# Fitting a minibinder to the surface of SsgA

The site on SsgA, a sporulation and cell division protein from actinomycetes, posed a mixed chemical problem. It presented an exposed strand edge with backbone hydrogen bonds to satisfy, acidic side chains that are costly to strip of water, and nonpolar patches close beside them. A 63-residue minibinder had to accommodate all three.

Target sequence: MKLHMPALVGTVQLQVAAEYSTAEPFAVTLTFPTEPVEAEWVLSRELLNEALNTGTAGIGDVRITARGDLVVLALSTPDGKGVAIFRRDALAAFVSLTYLMVPAGAESDVLDWSAAAEMFPGVSFG

Starting binder sequence: MDYYVLTFRRKSEGDVPYYTSRAEHFDADGNLLSKREALGERDLDKALHVAFASLRYLIEKNQ

Co-folded model of the target and the binder:
Amino acid sequence: MKLHMPALVGTVQLQVAAEYSTAEPFAVTLTFPTEPVEAEWVLSRELLNEALNTGTAGIGDVRITARGDLVVLALSTPDGKGVAIFRRDALAAFVSLTYLMVPAGAESDVLDWSAAAEMFPGVSFG
Amino acid sequence: MDYYVLTFRRKSEGDVPYYTSRAEHFDADGNLLSKREALGERDLDKALHVAFASLRYLIEKNQ
């Protein structure tokens, strides 16, 4: 599933691609259309959902704060820091759609955890 | 020929470990073409899965 939503980065409004796949049931991907190099950011679905339900969530390089009609996504990496501001209703709708695809607690049913030593067999990459 | 780099890191927030990864696609001259960054995850198995899935995605996307 792939949706586009507006985000404010600094003073610039961008169309950010939000993506969810049952192949990565615990994660969502945000793609910011900036610079000559395409950069995709993979976030915990649960962390994003926690911020939407409780007001704030984060671990390490990620802080997500939901206040009023807005969600502030703060990313901090060795390459730099960034803040993107999204509409709360747009992100909440996206996250709700991901839980319709794979319900909370059902993620392991679509992901083979028992094959951790066999996950992505080396022959499957080539 | 182009090549890929996968970087996997164990980091700490206080005494609590978490994991990040970055999959990068370079052309033969070493120019970065695309990347996929996985942000903090506390579960090692989830973090490893995301790291290898990110690498696979870049390989399949750019074939």

All structures and outcomes here were computed rather than measured, so every effect on binding is a prediction.

In the starting model, the binder's third strand and the following loop paired with the backbone of target Glu40 and Val42, while its helix lay against target Leu111, Trp113, Phe120 and Phe125. Each round applied substitutions, chosen by a script, to the best design so far, called the incumbent. Residues below belong to the binder unless identified as the target's.

Round 1. Asparagine in place of Tyr57 left predicted binding essentially unchanged, and the starting design remained the incumbent. Both side chains only grazed target Glu40 from the binder's helix, suggesting that the aromatic ring had contributed little.

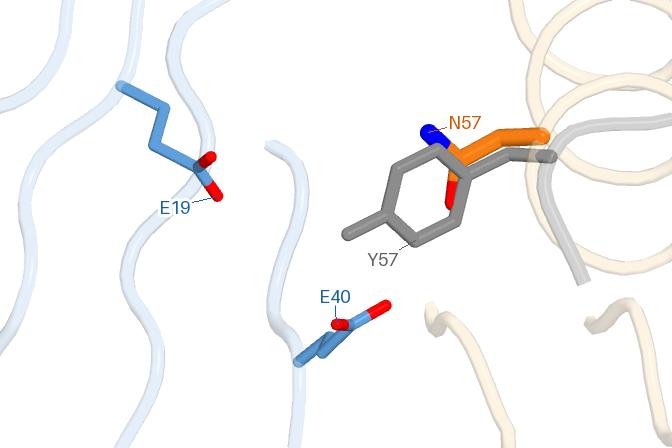
Asparagine in place of Tyr57 near target Glu19 and Glu40, with the old side chain gray, the new one orange and target residues blue. Only one of the repeated predictions is pictured each time, with dashes for its possible hydrogen bonds; the text follows the consensus of the predictions, so the two can differ.

Round 2. Alanine in place of Leu39 ranked higher and became the incumbent. In the loop after the third strand, leucine had touched target Trp41, Leu43, Val62 and Leu75. Alanine kept the contacts with target Trp41 and Val62 and the backbone hydrogen bond to target Val42, while Lys35 lost its salt bridge to target Asp79. These losses did not explain the gain, though a smaller side chain may have seated the loop more comfortably.

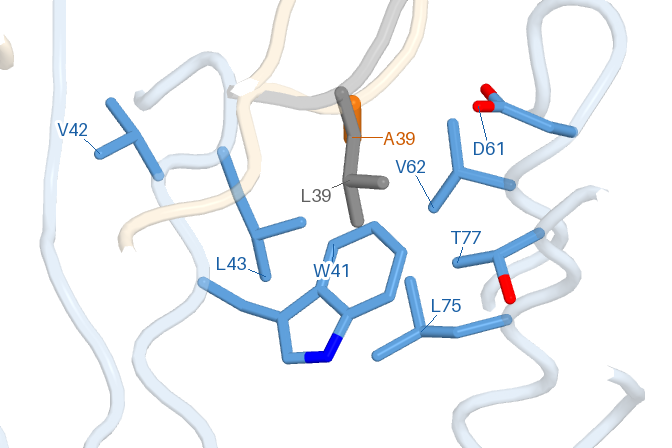
Alanine in place of Leu39 among target Trp41, Val42, Leu43, Val62 and Leu75.

Round 3. With tryptophan in place of Glu37 and tyrosine in place of His49, the modelled interaction got weaker, and the pair was dropped. Trp37 preserved the strand pairing and added contacts with target Thr77 and Pro78. On the helix, Tyr49 still lay against target Leu111 and Trp113 and gained a hydrogen bond to the backbone of target Ala23. The contacts offered no clear cause, and neither substitution could be blamed alone.

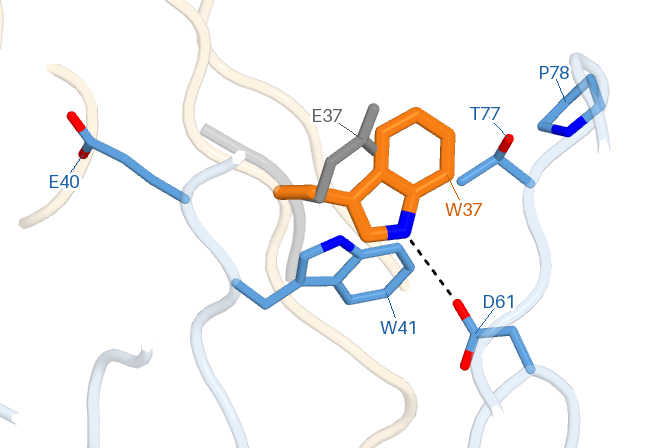
Tryptophan in place of Glu37 beside target Trp41, Thr77 and Pro78.

Round 4. Asparagine in place of Arg36 reduced predicted binding and was not kept. From the third strand, arginine had formed a salt bridge with target Glu40, hydrogen-bonded to target Thr29 and rested on target Val42. The shorter, neutral asparagine reached only target Glu40, with a hydrogen bond. The binder also shifted, losing helix contacts with target Phe26 and Leu111 while gaining others elsewhere, so arginine probably helped set its position.

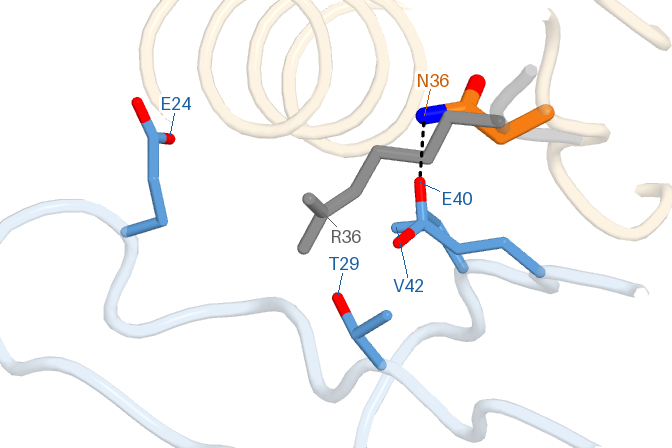
Asparagine in place of Arg36 with target Glu24, Thr29, Glu40 and Val42.

Round 5. Asparagine in place of Gly40 ranked far lower, so glycine stayed. This loop residue had made a backbone hydrogen bond to target Asp61. Asparagine instead pressed against target Ile59 and Val62, and neighbouring Ala39 lost touch with the latter. Glycine fits spaces and backbone angles that other residues cannot, and the loop may have depended on that.

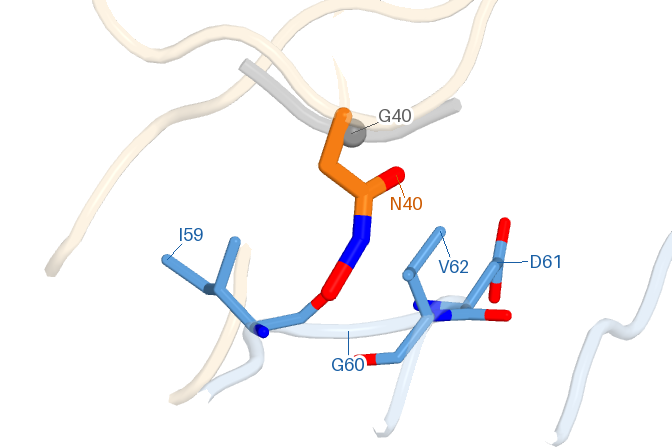
Asparagine in place of Gly40 beside target Ile59, Gly60, Asp61 and Val62.

Round 6. Asparagine in place of Lys35, together with arginine in place of Tyr57, made no appreciable difference to predicted binding, and the incumbent stood. Strand position 35 remained at the fringe of the interface. Arg57 gained a salt bridge to target Glu19, but exposed ion pairs compete with water and often yield little net benefit.

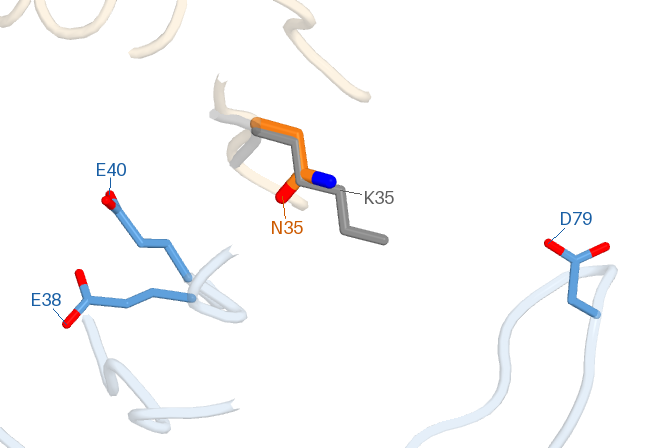
Asparagine in place of Lys35 near target Glu38, Glu40 and Asp79.

Round 7. Leucine in place of His49 weakened the modelled interaction and was set aside. Histidine had contacted both target Leu111 and Trp113, whereas leucine reached only the first. A new contact between Phe52 and target Met119 evidently did not compensate. The flat, polar ring seemed to suit this spot better than a branched hydrocarbon.

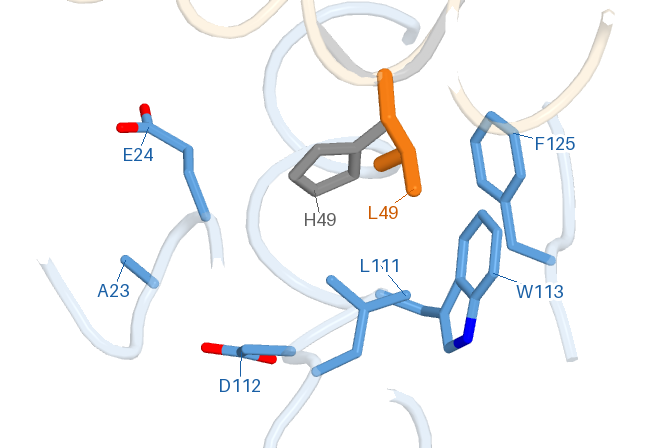
Leucine in place of His49 with target Glu24, Leu111, Asp112 and Trp113.

Round 8. Glutamate in place of Arg36 greatly reduced predicted binding and was discarded. The variant could not be placed reliably on the target, so its contacts were unknown. Repulsion was a reasonable inference, since the substitution put a negative charge where arginine had paired with target Glu40.

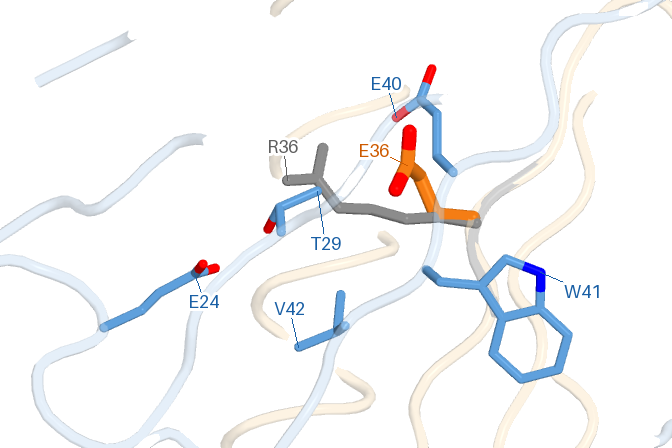
Glutamate in place of Arg36, laid onto the earlier design's pose, near target Glu24, Thr29, Glu40 and Val42.

Round 9. Tyrosine in place of Glu37 ranked lower, leaving the incumbent as it was. The backbone still paired with target Glu40 and Val42, and the ring touched target Thr77 as well as Trp41. Elsewhere, Leu32 lost its contact with target Val37. The bulky ring may have disturbed the fit nearby by more than its extra packing was worth.

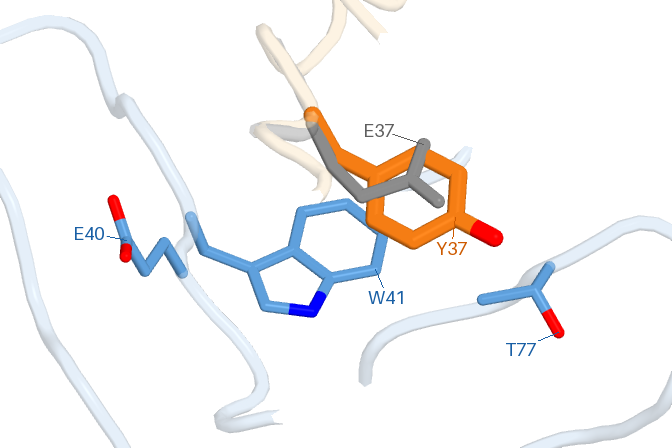
Tyrosine in place of Glu37 beside target Glu40, Trp41 and Thr77.

Round 10. With arginine in place of Ile59, predicted binding was reduced, and isoleucine was retained. Near the end of the helix, isoleucine had only brushed target Met119, and arginine found no consistent partner. So small a change in contact explained little, although a charge may have been unwelcome beside methionine.

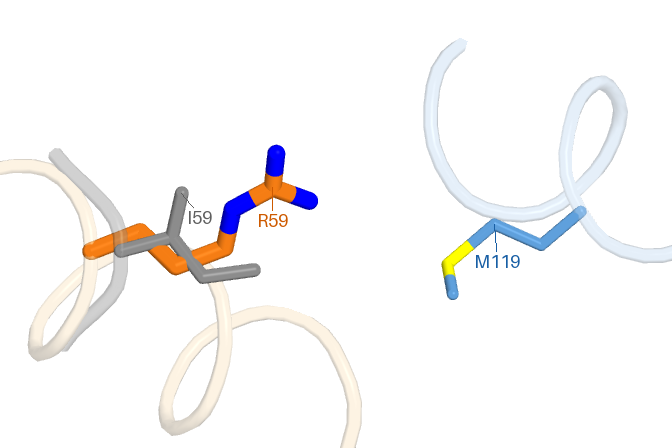
Arginine in place of Ile59 near target Met119.

Round 11. Isoleucine in place of Lys35 and valine in place of Arg56 improved predicted binding, and both entered the incumbent. Position 35 stayed peripheral. On the helix, Arg56 had rested only on target Met119, while valine also met target Ala115 and Ala116. In addition, Ile59 settled against target Met119 and His49 against target Glu24. A compact nonpolar residue plausibly suited this nonpolar stretch of target helix, but the two substitutions were not tested separately.

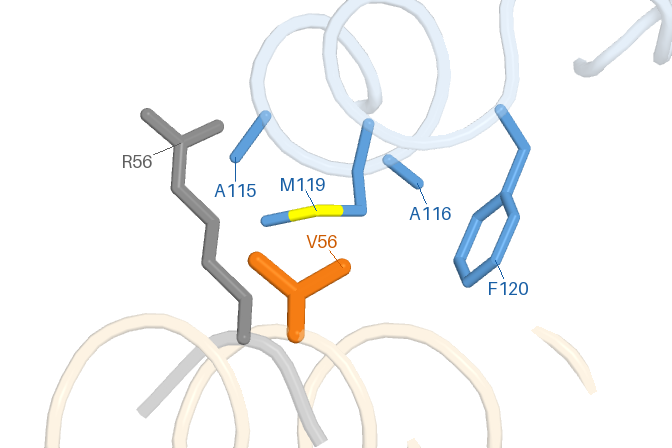
Valine in place of Arg56 with target Ala115, Ala116, Met119 and Phe120.

Round 12. A variant with alanine in place of Ser34 and arginine in place of Val56 ranked far lower and was rejected. Ser34, on the third strand, had scarcely reached target Val37, while Val56 had sat against the target's helix. No dependable arrangement of the new complex emerged. Losing valine's packing may have mattered, but earlier incumbents had tolerated Arg56, so the loss of serine or the combination could also have been responsible.

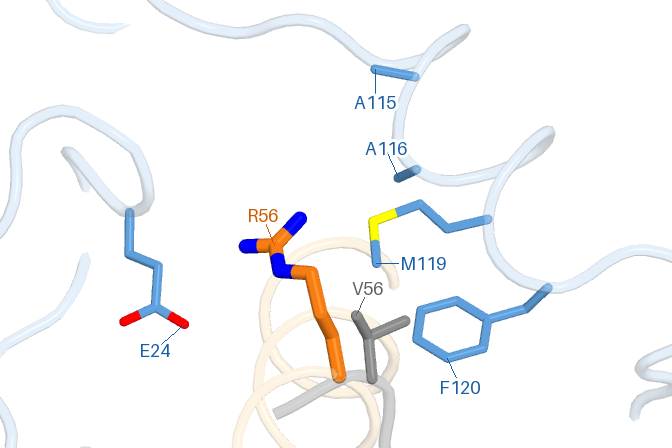
Arginine in place of Val56 near target Ala115, Ala116 and Met119.

Round 13. Phenylalanine in place of Arg36 made the modelled interaction much weaker, and arginine stayed. The model gave no trustworthy placement for this binder. A phenyl ring could supply neither the salt bridge to target Glu40 nor the hydrogen bond to target Thr29. Together with the asparagine and glutamate results, this suggested a need for both reach and positive charge.

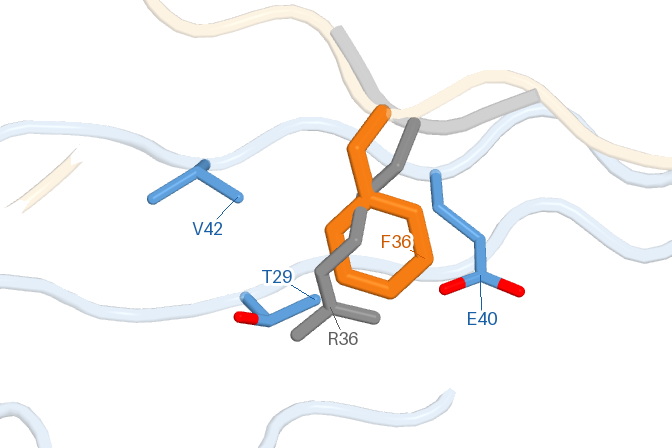
Phenylalanine in place of Arg36 with target Thr29, Glu40 and Val42.

Round 14. Arginine in place of Glu37 strengthened the modelled interaction and was carried forward. It kept the strand pairing and the contact with target Trp41 and extended to target Thr77, although Phe52 lost touch with target Phe120. Tryptophan and tyrosine had reached that same threonine in lower-ranking designs, so this contact was unlikely to be the whole reason. More plausibly, a flexible, positive side chain suited the acidic surface, even without forming a salt bridge.

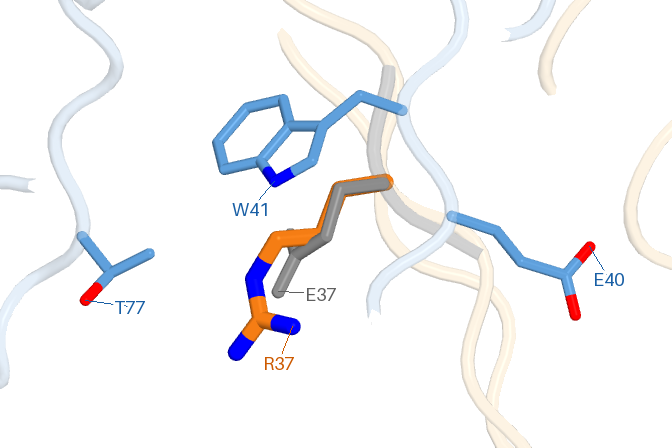
Arginine in place of Glu37 beside target Glu40, Trp41 and Thr77.

Round 15. Phenylalanine in place of Glu41 ranked about level with the incumbent and was not adopted. The loop glutamate had only skimmed target Ser44 and Ile59, whereas the ring lay against target Ala27, Leu43 and Ser44. Target Asp61 gained a salt bridge from binder Lys11 but lost its hydrogen bond from binder Gly40. The gains and the loss may have cancelled.

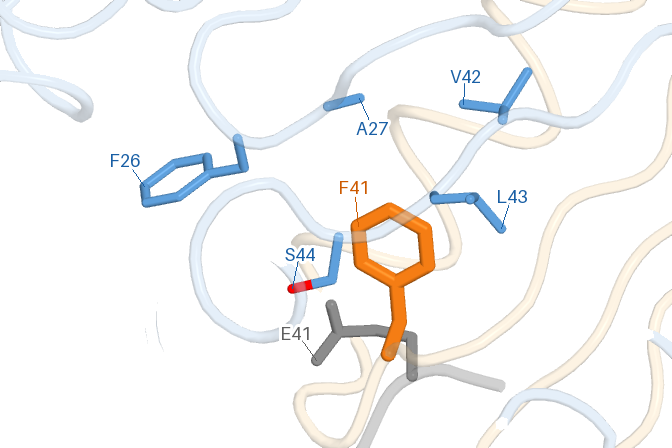
Phenylalanine in place of Glu41 near target Ala27, Leu43 and Ser44.

Round 16. Tyrosine in place of Gly40 sharply reduced predicted binding and was discarded. The ring contacted target Leu47, Ile59 and Val62, but the backbone hydrogen bond to target Asp61 disappeared. Arg42 also parted from target Ile59, and Lys46 lost a salt bridge to target Glu46. Since round 15 had lost the same hydrogen bond without a net penalty, crowding or distortion of the loop seemed the likelier explanation for both glycine replacements.

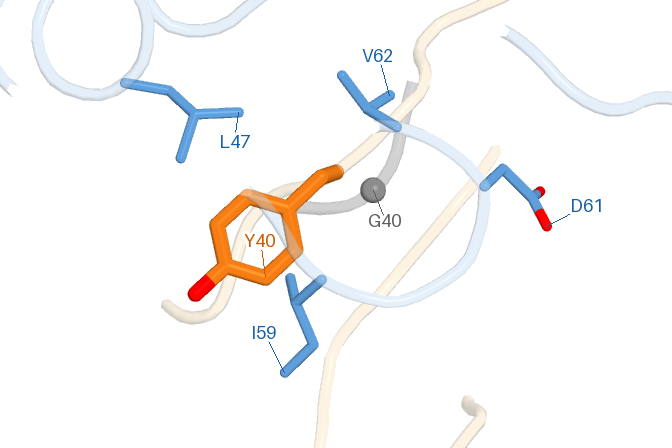
Tyrosine in place of Gly40 among target Leu47, Ile59, Asp61 and Val62.

Round 17. With isoleucine in place of both His49 and Phe52, the design ranked far lower, and neither substitution was kept. Position 49 still touched target Leu111 and Trp113 and gained target Phe26, but lost its contact with target Glu24 and a hydrogen bond to the backbone of target Asp112. Position 52 held on to target Trp113 but no longer reached target Phe125. Removing either ring from the helix could have contributed.

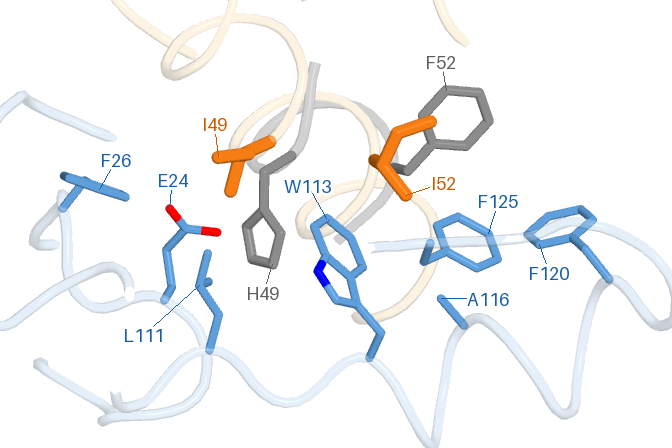
Isoleucine in place of His49 and Phe52 with target Glu24, Phe26, Leu111, Trp113 and Phe125.

Round 18. Isoleucine in place of His49, on its own, also made the modelled interaction much weaker and was rejected. The contact with target Glu24 and the hydrogen bond to target Asp112 vanished again. Phe52 moved from target Trp113 and Phe125 to target Phe120, and Val56 lost target Ala115. This substitution was thus sufficient for a large drop, perhaps because histidine helped align the helix. The separate cost of replacing Phe52 remained unknown.

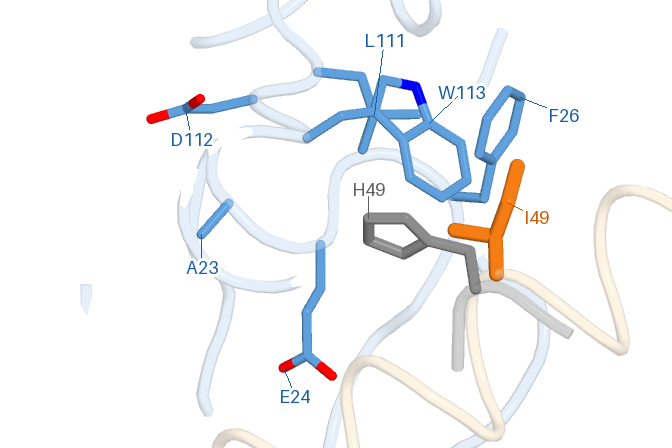
Isoleucine in place of His49 beside target Glu24, Leu111, Asp112 and Trp113.

Round 19. Lysine in place of Arg42 left predicted binding about the same, and the incumbent was retained. Both long, positive side chains lay against target Ile59 from the binder's loop, so arginine's guanidinium group appeared to have no special role here.

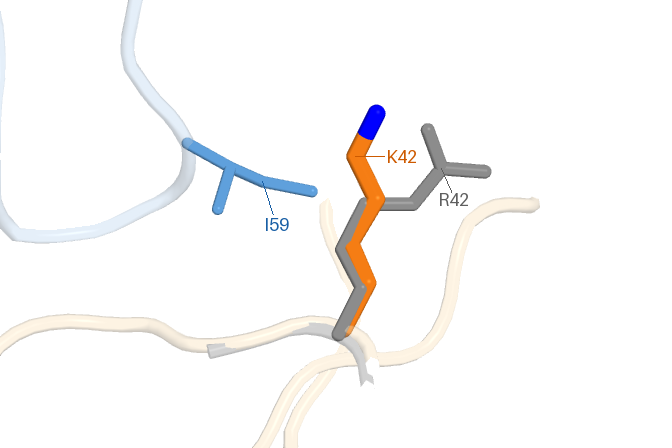
Lysine in place of Arg42 beside target Ile59.

The best design overall was the incumbent established in round 14. It carried alanine in place of Leu39, isoleucine in place of Lys35, valine in place of Arg56 and arginine in place of Glu37. It ranked far higher than the starting design, and its interface was predicted with confidence.

Final binder sequence: MDYYVLTFRRKSEGDVPYYTSRAEHFDADGNLLSIRRAAGERDLDKALHVAFASLVYLIEKNQ

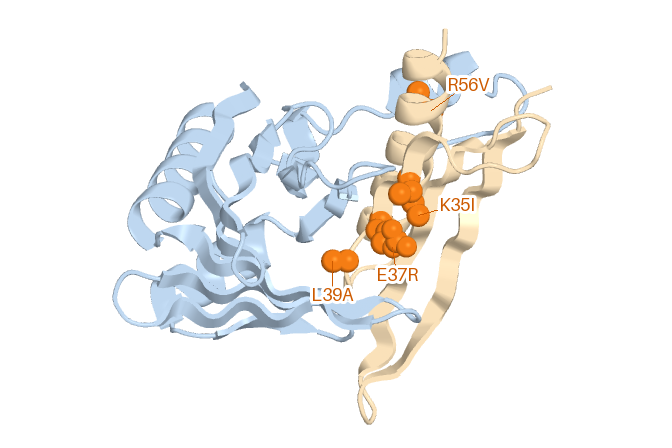
The whole final complex, with the target pale blue, the binder pale orange and side chains that differ from the start as orange spheres.

Along the target's strand edge, the predictions favored backbone pairing with target Glu40 and Val42, supported by long, positive side chains. Arg36 supplied a salt bridge and outranked every replacement tried, while Arg37 was preferred to glutamate. The adjoining loop fared best with small residues, alanine at 39 and especially glycine at 40.

On the binder's helix, the predictions favored histidine at 49, which combined packing against target Leu111 and Trp113 with a hydrogen bond to the target's backbone. Phe52, Leu55, Val56 and Ile59 formed a nonpolar face beside it, although valine's benefit was seen only together with Ile35. Positions 41, 42 and 57 tolerated the substitutions tried without gain. The changes to avoid, according to the models, were removing the positive charge at 36, placing an aromatic ring at 37, adding a side chain at 40, using an aliphatic residue at 49 and introducing arginine at 59.